# Side-chain changes in a nanobody against a Sulfolobales toxin

The target was a toxin from Sulfolobales.

Target sequence: MVCEKWELKFMFRKRINDLEELSEFLASEFPHEEVVMLIFDKLYLLREDPKKYAREKLKNQTDKDGRPLFSIEVTGDIRIIYSFDSKGCTVFIWRIGKHKKAYRF

Starting nanobody, numbered sequentially along the chain: EVQLVESGGGVVQPGGSLRLSCAASGFSISNYFMSWVRQAPGKGPEWVSYISEDSVLIRYADSVKGRFTISRDNSKNTLYLQMNSLRPEDTALYYCAKPGGGEELKLRGLSSQGTLVTVSS

Folding the sequences together gives this model.
Amino acid sequence: MVCEKWELKFMFRKRINDLEELSEFLASEFPHEEVVMLIFDKLYLLREDPKKYAREKLKNQTDKDGRPLFSIEVTGDIRIIYSFDSKGCTVFIWRIGKHKKAYRF
Amino acid sequence: EVQLVESGGGVVQPGGSLRLSCAASGFSISNYFMSWVRQAPGKGPEWVSYISEDSVLIRYADSVKGRFTISRDNSKNTLYLQMNSLRPEDTALYYCAKPGGGEELKLRGLSSQGTLVTVSS
């Protein structure tokens, strides 16, 4: 199974249904537009290939369905935490925020 | 090879207008949001604007809102920045950026040459 493009699903808030809602959410959480642009940059990398661009696989951490969790770096202290399913060509975005020692979803 | 080539810069008086173009090759811009970034002499890079692949989401830095308009023509693989009411503080090297470059706002290894805009009387 080869995925040409991956669909993003945002799991931390069920209310994000389109790019406008995502942009408004990110602007409310990250006041500097440069950071918002960088977040979009990383999200588009995940749409291209979520395995290739991972900063790390998080040891002993899985999402609620048992998928391994990964991170990608946005800035020195901001990460996107995600998992993915190759059969459905879907990337699940669990958190965008400051780095933590452990995540629970 | 992925390339972004900017053009349309020049010297213009305050209050003037310029239209910048960014021609992409080696990839289709239709799959990516695209952005404009500028860097004034002696300063760090400053994000200017971004536009989604379908042009539905458009955002501007506060310093350029109401004066600059970003647009794209996916059939020509080209990104544009219409700059009106130019001010001396808009003087900078302008360049476009694609997601997936590996670095954030300005990438020395990924930056094309950019196009220089000088606003002076």
């Amino acid at each position: 199974m080869v995925c040409e493009k991956w669909e993003l699903k945002f799991m931390f808030r069920k209310r994000i249904n389109d790019l406008e809602e995502l942009s408004e959410f990110l602007a409310s959480e990250f006041p500097h537009e440069e950071v918002v642009m960088l977040i979009f940059d990383k999200l588009y990398l995940l749409r291209e290939d979520p395995k290739k661009y991972a900063r790390e696989k998080l040891k002993n951490q899985t999402d609620k369905d048992g998928r391994p969790l990964f991170s990608i770096e946005v800035t020195g202290d901001i990460r996107i935490i995600y998992s993915f399913d190759s059969k459905g060509c879907t990337v699940f975005i669990w958190r965008i925020g400051k780095h933590k020692k452990a995540y629970r979803f | 090879e992925v390339q972004l080539v900017e053009s349309g810069g020049g010297v213009v008086q305050p209050g003037g207008s310029l239209r910048l173009s960014c021609a992409a090759s080696g990839f289709s811009i239709s799959n990516y949001f695209m952005s404009w970034v500028r860097q004034a002499p002696g300063k760090g890079p400053e994000w200017v604007s971004y536009i989604s692949e379908d042009s539905v989401l458009i955002r501007y830095a506060d310093s350029v809102k109401g004066r600059f308009t970003i647009s794209r023509d996916n059939s020509k693989n080209t990104l544009y920045l219409q700059m009106n009411s130019l001010r001396p503080e808009d003087t900078a090297l302008y360049y476009c950026a694609k997601p997936g470059g590996g670095e954030e706002l300005k990438l020395r290894g990924l930056s094309s040459q950019g196009t220089l805009v000088t606003v002076s009387s």

Nothing was measured experimentally; all structures and binding effects were computed predictions.

## Round 1

The prediction was that N31->W and E53->D together strengthened binding. The starting binder had no reliable placement, whereas W31 now lay against target E4 and K5, and D53 formed salt bridges with target K5 and R47 and a hydrogen bond with Y44. Neither change could be credited alone, and both entered the incumbent.

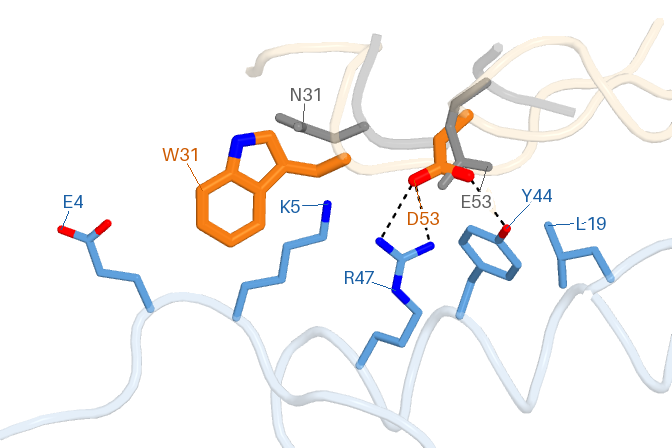
N31->W and E53->D near target E4, K5, L19, Y44 and R47, with old side chains gray, new ones orange and target residues blue. Dashes in these pictures mark polar contacts in a single prediction; the discussion ignores those that don't recur across predictions.

## Round 2

Predicted affinity following G102->Y turned out higher. Glycine had made no lasting contact, but tyrosine hydrogen-bonded to target E34 and covered the hydrophobic helix residues M37 and L38. The backbone of binder G100 also gained a hydrogen bond to target D41, although D53 lost its bridge to target K5. Y102 was retained.

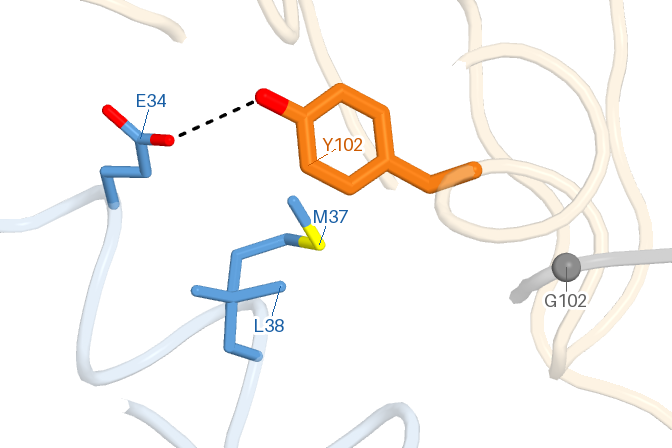
G102->Y near target E34, M37 and L38, with the old binder superimposed on the new pose.

## Round 3

When D53->E and Y102->G were put into the binder, modelled affinity fell. E53 preserved the bonds to target Y44 and R47, while G102 gave up target E34, M37 and L38, and binder E103 lost its salt bridge to target K42. Given round 2, removing the tyrosine probably contributed. The incumbent stood.

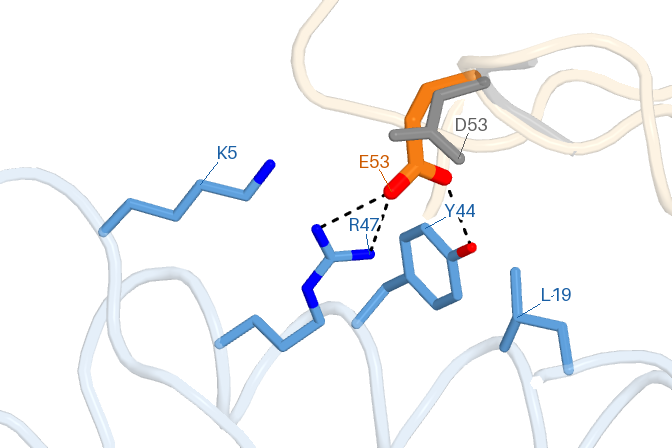
D53->E near target K5, L19, Y44 and R47.

## Round 4

P99->W was expected to weaken binding greatly and was discarded. Proline had rested against target Y44 and L45; with tryptophan, the binder could not be placed reliably. Proline's compact ring, which restricts the backbone, may have held the loop in a shape suited to this helix.

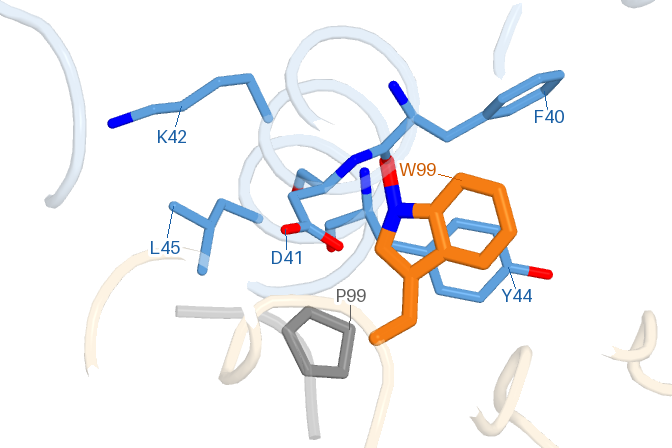
P99->W near target F40, D41, K42, Y44 and L45.

## Round 5

Computed affinity after F33->L came out higher, and L33 joined the incumbent. Leucine kept phenylalanine's contacts with target F40 and Y44 but not D41, while binder R59 gained a salt bridge to target E20. A smaller hydrophobic side chain plausibly fitted better against the two aromatic rings.

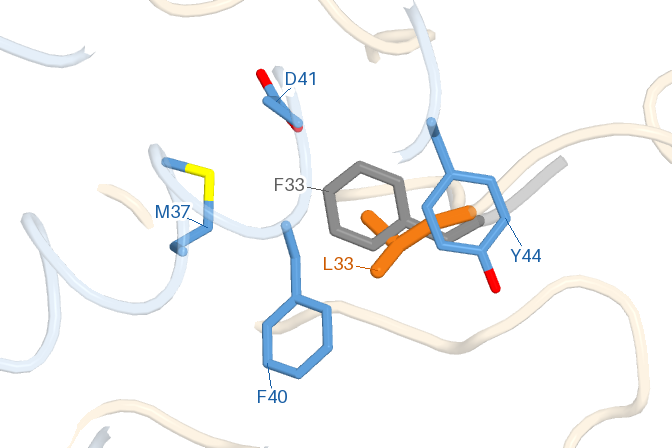
F33->L near target M37, F40, D41 and Y44.

## Round 6

With L33->R in the binder, predicted affinity fell sharply. Leucine had nestled against target F40 and Y44, whereas the variant had no dependable binding mode. A long, charged side chain was probably ill suited to that hydrophobic patch, and L33 stayed.

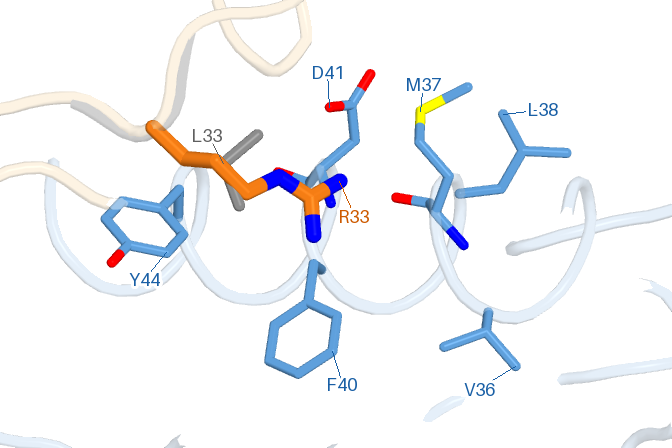
L33->R, superimposed on the earlier pose, near target V36, M37, L38, F40, D41 and Y44.

## Round 7

The prediction for R59->Y was essentially unchanged binding. Arginine's salt bridge to target E20 and hydrogen bond to S23 gave way to a hydrogen bond with target E33 and packing against E33 and M37. Binder W47 shifted its contacts to target L38 and D41, while binder L33 and Y50 lost target F40. Gains and losses apparently balanced, and R59 remained.

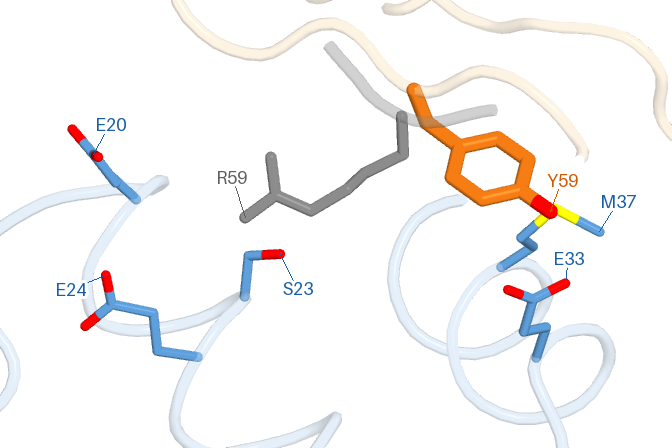
R59->Y near target E20, S23, E24, E33 and M37.

## Round 8

Modelled affinity following Y102->I turned out about the same. Tyrosine had hydrogen-bonded to target E34 and lain against E34, M37 and L38, yet isoleucine only grazed M37 and D41. The contacts did not explain this tolerance. The incumbent kept Y102.

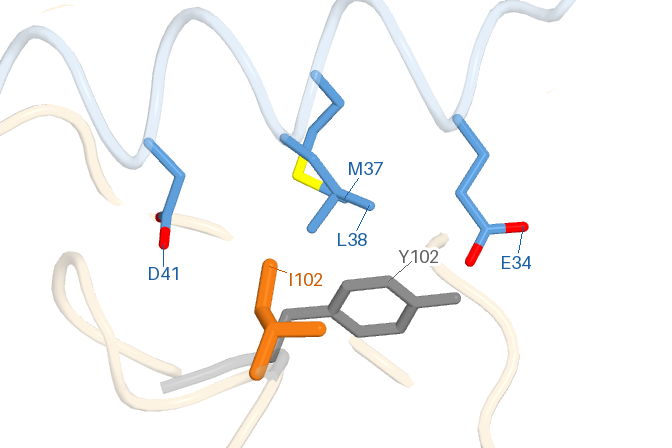
Y102->I near target E34, M37, L38 and D41.

## Round 9

When P99->L was introduced, computed affinity dropped steeply. Leucine still met target Y44 and L45 but not D41, and losses elsewhere included the salt bridge from binder K106 to target E34 and the contact of Y102 with target M37. This spread suggested a disturbed loop, and the change was rejected.

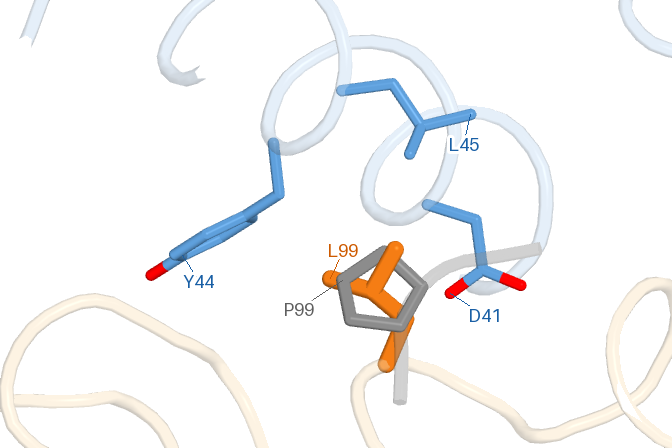
P99->L near target D41, Y44 and L45.

## Round 10

Y32->N and L33->W were together predicted to weaken binding. Y32 had hydrogen-bonded to target E48, whereas N32 merely brushed target Y44. W33 retained leucine's contacts with target F40 and Y44, but binder Y50 lost F40. The missing bond, the added bulk or both could have been responsible, and neither change was kept.

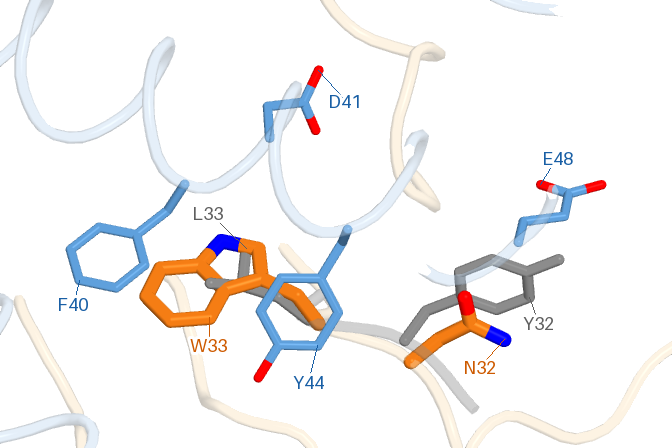
Y32->N and L33->W near target F40, D41, Y44 and E48.

## Round 11

Expected affinity after D53->G was far lower, so the incumbent stood. Aspartate had paired with target K5 and R47 and hydrogen-bonded to Y44; glycine sustained none of these. This single change pointed to the value of a carboxylate beside the two basic target residues, although contacts made by binder R59 and P99 were also lost.

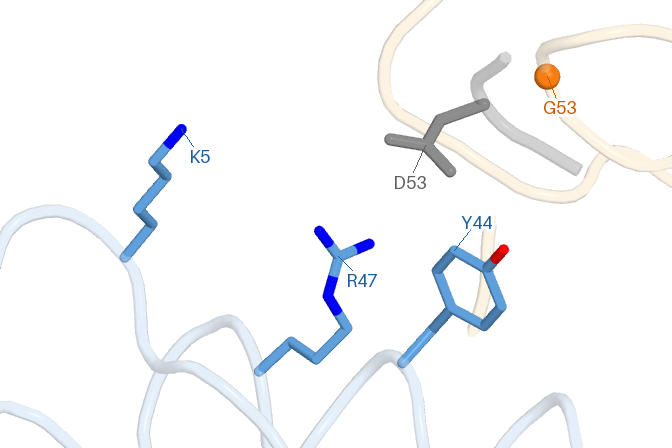
D53->G near target K5, Y44 and R47.

## Round 12

When L33->W and R59->S were put in together, predicted affinity fell heavily. L33 had contacted target F40 and Y44, and R59 target E20 and S23, but the variant found no credible placement. The effects could not be separated, and both changes were dropped.

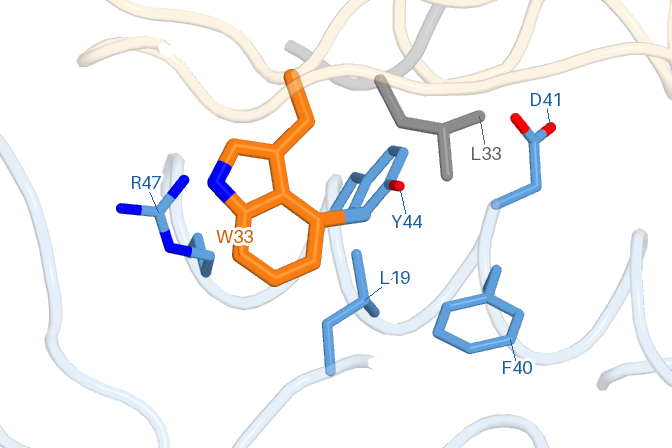
L33->W near target L19, F40, D41, Y44 and R47.

## Round 13

Y50->L was computed to strengthen binding and was carried forward. Tyrosine had touched target M37 and F40, whereas leucine touched only M37. Binder W47 traded target E33 for L38 and D41, and R59 gained target V36, although binder Y32 lost its hydrogen bond to target E48. The smaller residue may have let its neighbours settle more favorably.

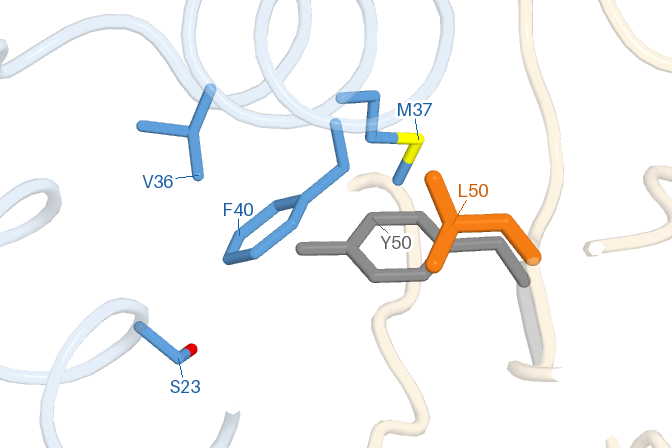
Y50->L near target S23, V36, M37 and F40.

## Round 14

Predicted affinity following S28->T proved essentially unchanged. Neither residue made a persistent contact with the target, so the extra methyl group presumably had little to act on. S28 remained.

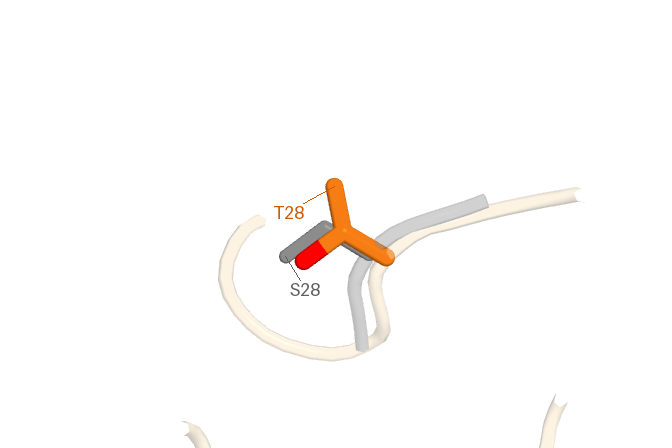
S28->T, with no target residue close enough to be drawn.

## Round 15

With L50->Q in the binder, modelled affinity held. Glutamine lay against target M37 as leucine had, suggesting that size mattered more here than polarity. Target E33 lost its salt bridge with binder R59 and gained a backbone hydrogen bond from binder D62, which also brought a like charge close. The incumbent kept L50.

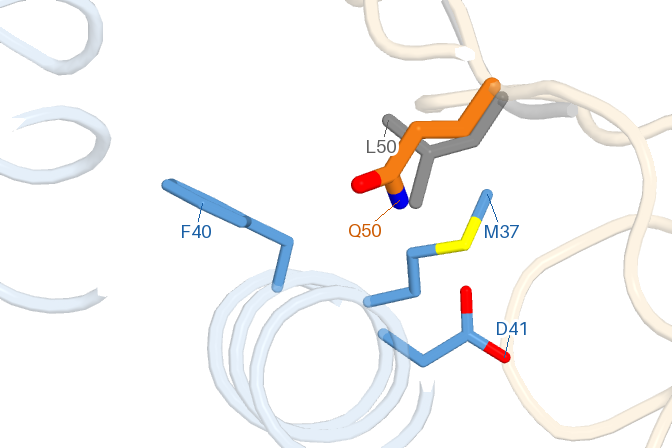
L50->Q near target M37, F40 and D41.

## Round 16

The prediction was that P99->M weakened binding severely. Methionine contacted target F40, D41 and Y44 in place of proline's Y44 and L45, while binder W31, L50 and D53 each lost an interaction. A flexible hydrophobic chain again seemed unable to replace the ring, and P99 stayed.

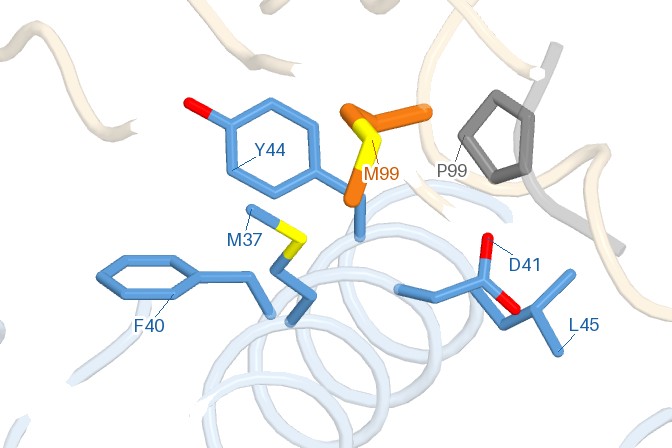
P99->M near target M37, F40, D41, Y44 and L45.

## Round 17

Computed affinity following L33->Y and D53->L turned out far lower, and neither was retained. No reliable complex emerged. The pair put a larger side chain where L33 had met target F40 and Y44, and removed the charge that had paired with target K5 and R47. Round 11 made the lost charge a plausible cause, without clearing Y33.

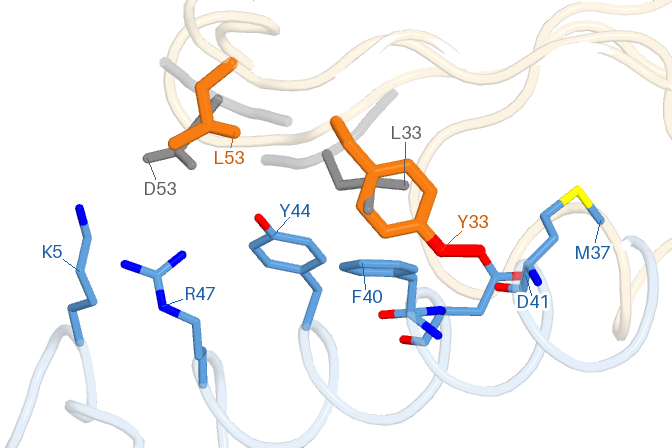
L33->Y and D53->L near target K5, M37, F40, D41, Y44 and R47.

## Round 18

When R59->T was introduced, predicted affinity fell. In this incumbent, arginine formed a salt bridge with target E33, hydrogen-bonded to S23 and lay along V36, whereas threonine scarcely reached S23. It was probably too short to span the gap, and R59 was kept.

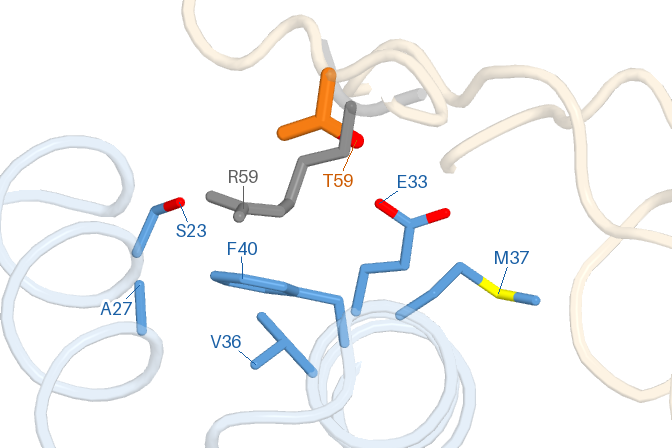
R59->T near target S23, A27, E33, V36, M37 and F40.

## Round 19

K98->H and P99->M were together expected to weaken binding greatly and were rejected. K98 had only skimmed target D41, and P99 had rested on target Y44 and L45; neither replacement held a stable contact. P99->M alone had produced a large predicted loss in round 16, so the effect of H98 remained unknown.

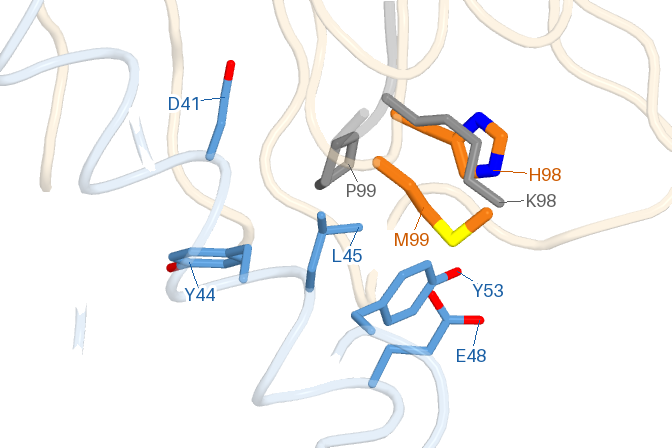
K98->H and P99->M near target D41, Y44, L45, E48 and Y53.

## Final design and target preferences

The best design was the incumbent from round 13, carrying N31->W, F33->L, Y50->L, E53->D and G102->Y. It was predicted to bind far better than the start, with a confidently modelled interface.

Final sequence: EVQLVESGGGVVQPGGSLRLSCAASGFSISWYLMSWVRQAPGKGPEWVSLISDDSVLIRYADSVKGRFTISRDNSKNTLYLQMNSLRPEDTALYYCAKPGGYEELKLRGLSSQGTLVTVSS

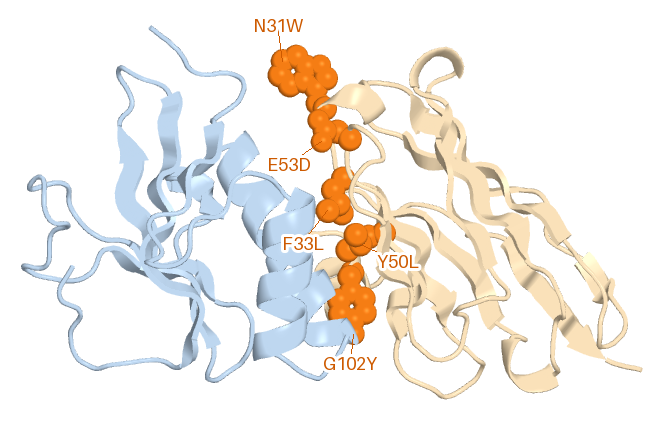
The final complex, with the target pale blue, the binder pale orange and side chains differing from the start as orange spheres.

The predictions favored a binder that covered the target's helical patch of M37, L38, F40, Y44 and L45 while pairing with the surrounding charges. The clearest preferences were proline at binder position 99, against target Y44 and L45, and an acidic residue at 53, facing target K5 and R47. Leucine suited position 33, and a medium-sized leucine or glutamine suited 50. Position 59 favored reach, from arginine or tyrosine, while 102 accepted tyrosine or isoleucine. Binder W31, W47, L57, G100 and E103 also made contacts but were never tested individually.

The predictions disfavored replacing P99, even with other hydrophobic residues, as well as glycine at 53 or 102, arginine at 33 and a short side chain at 59. Aromatic residues at 33 also fared worse than leucine, although tryptophan and tyrosine were tried only alongside other changes.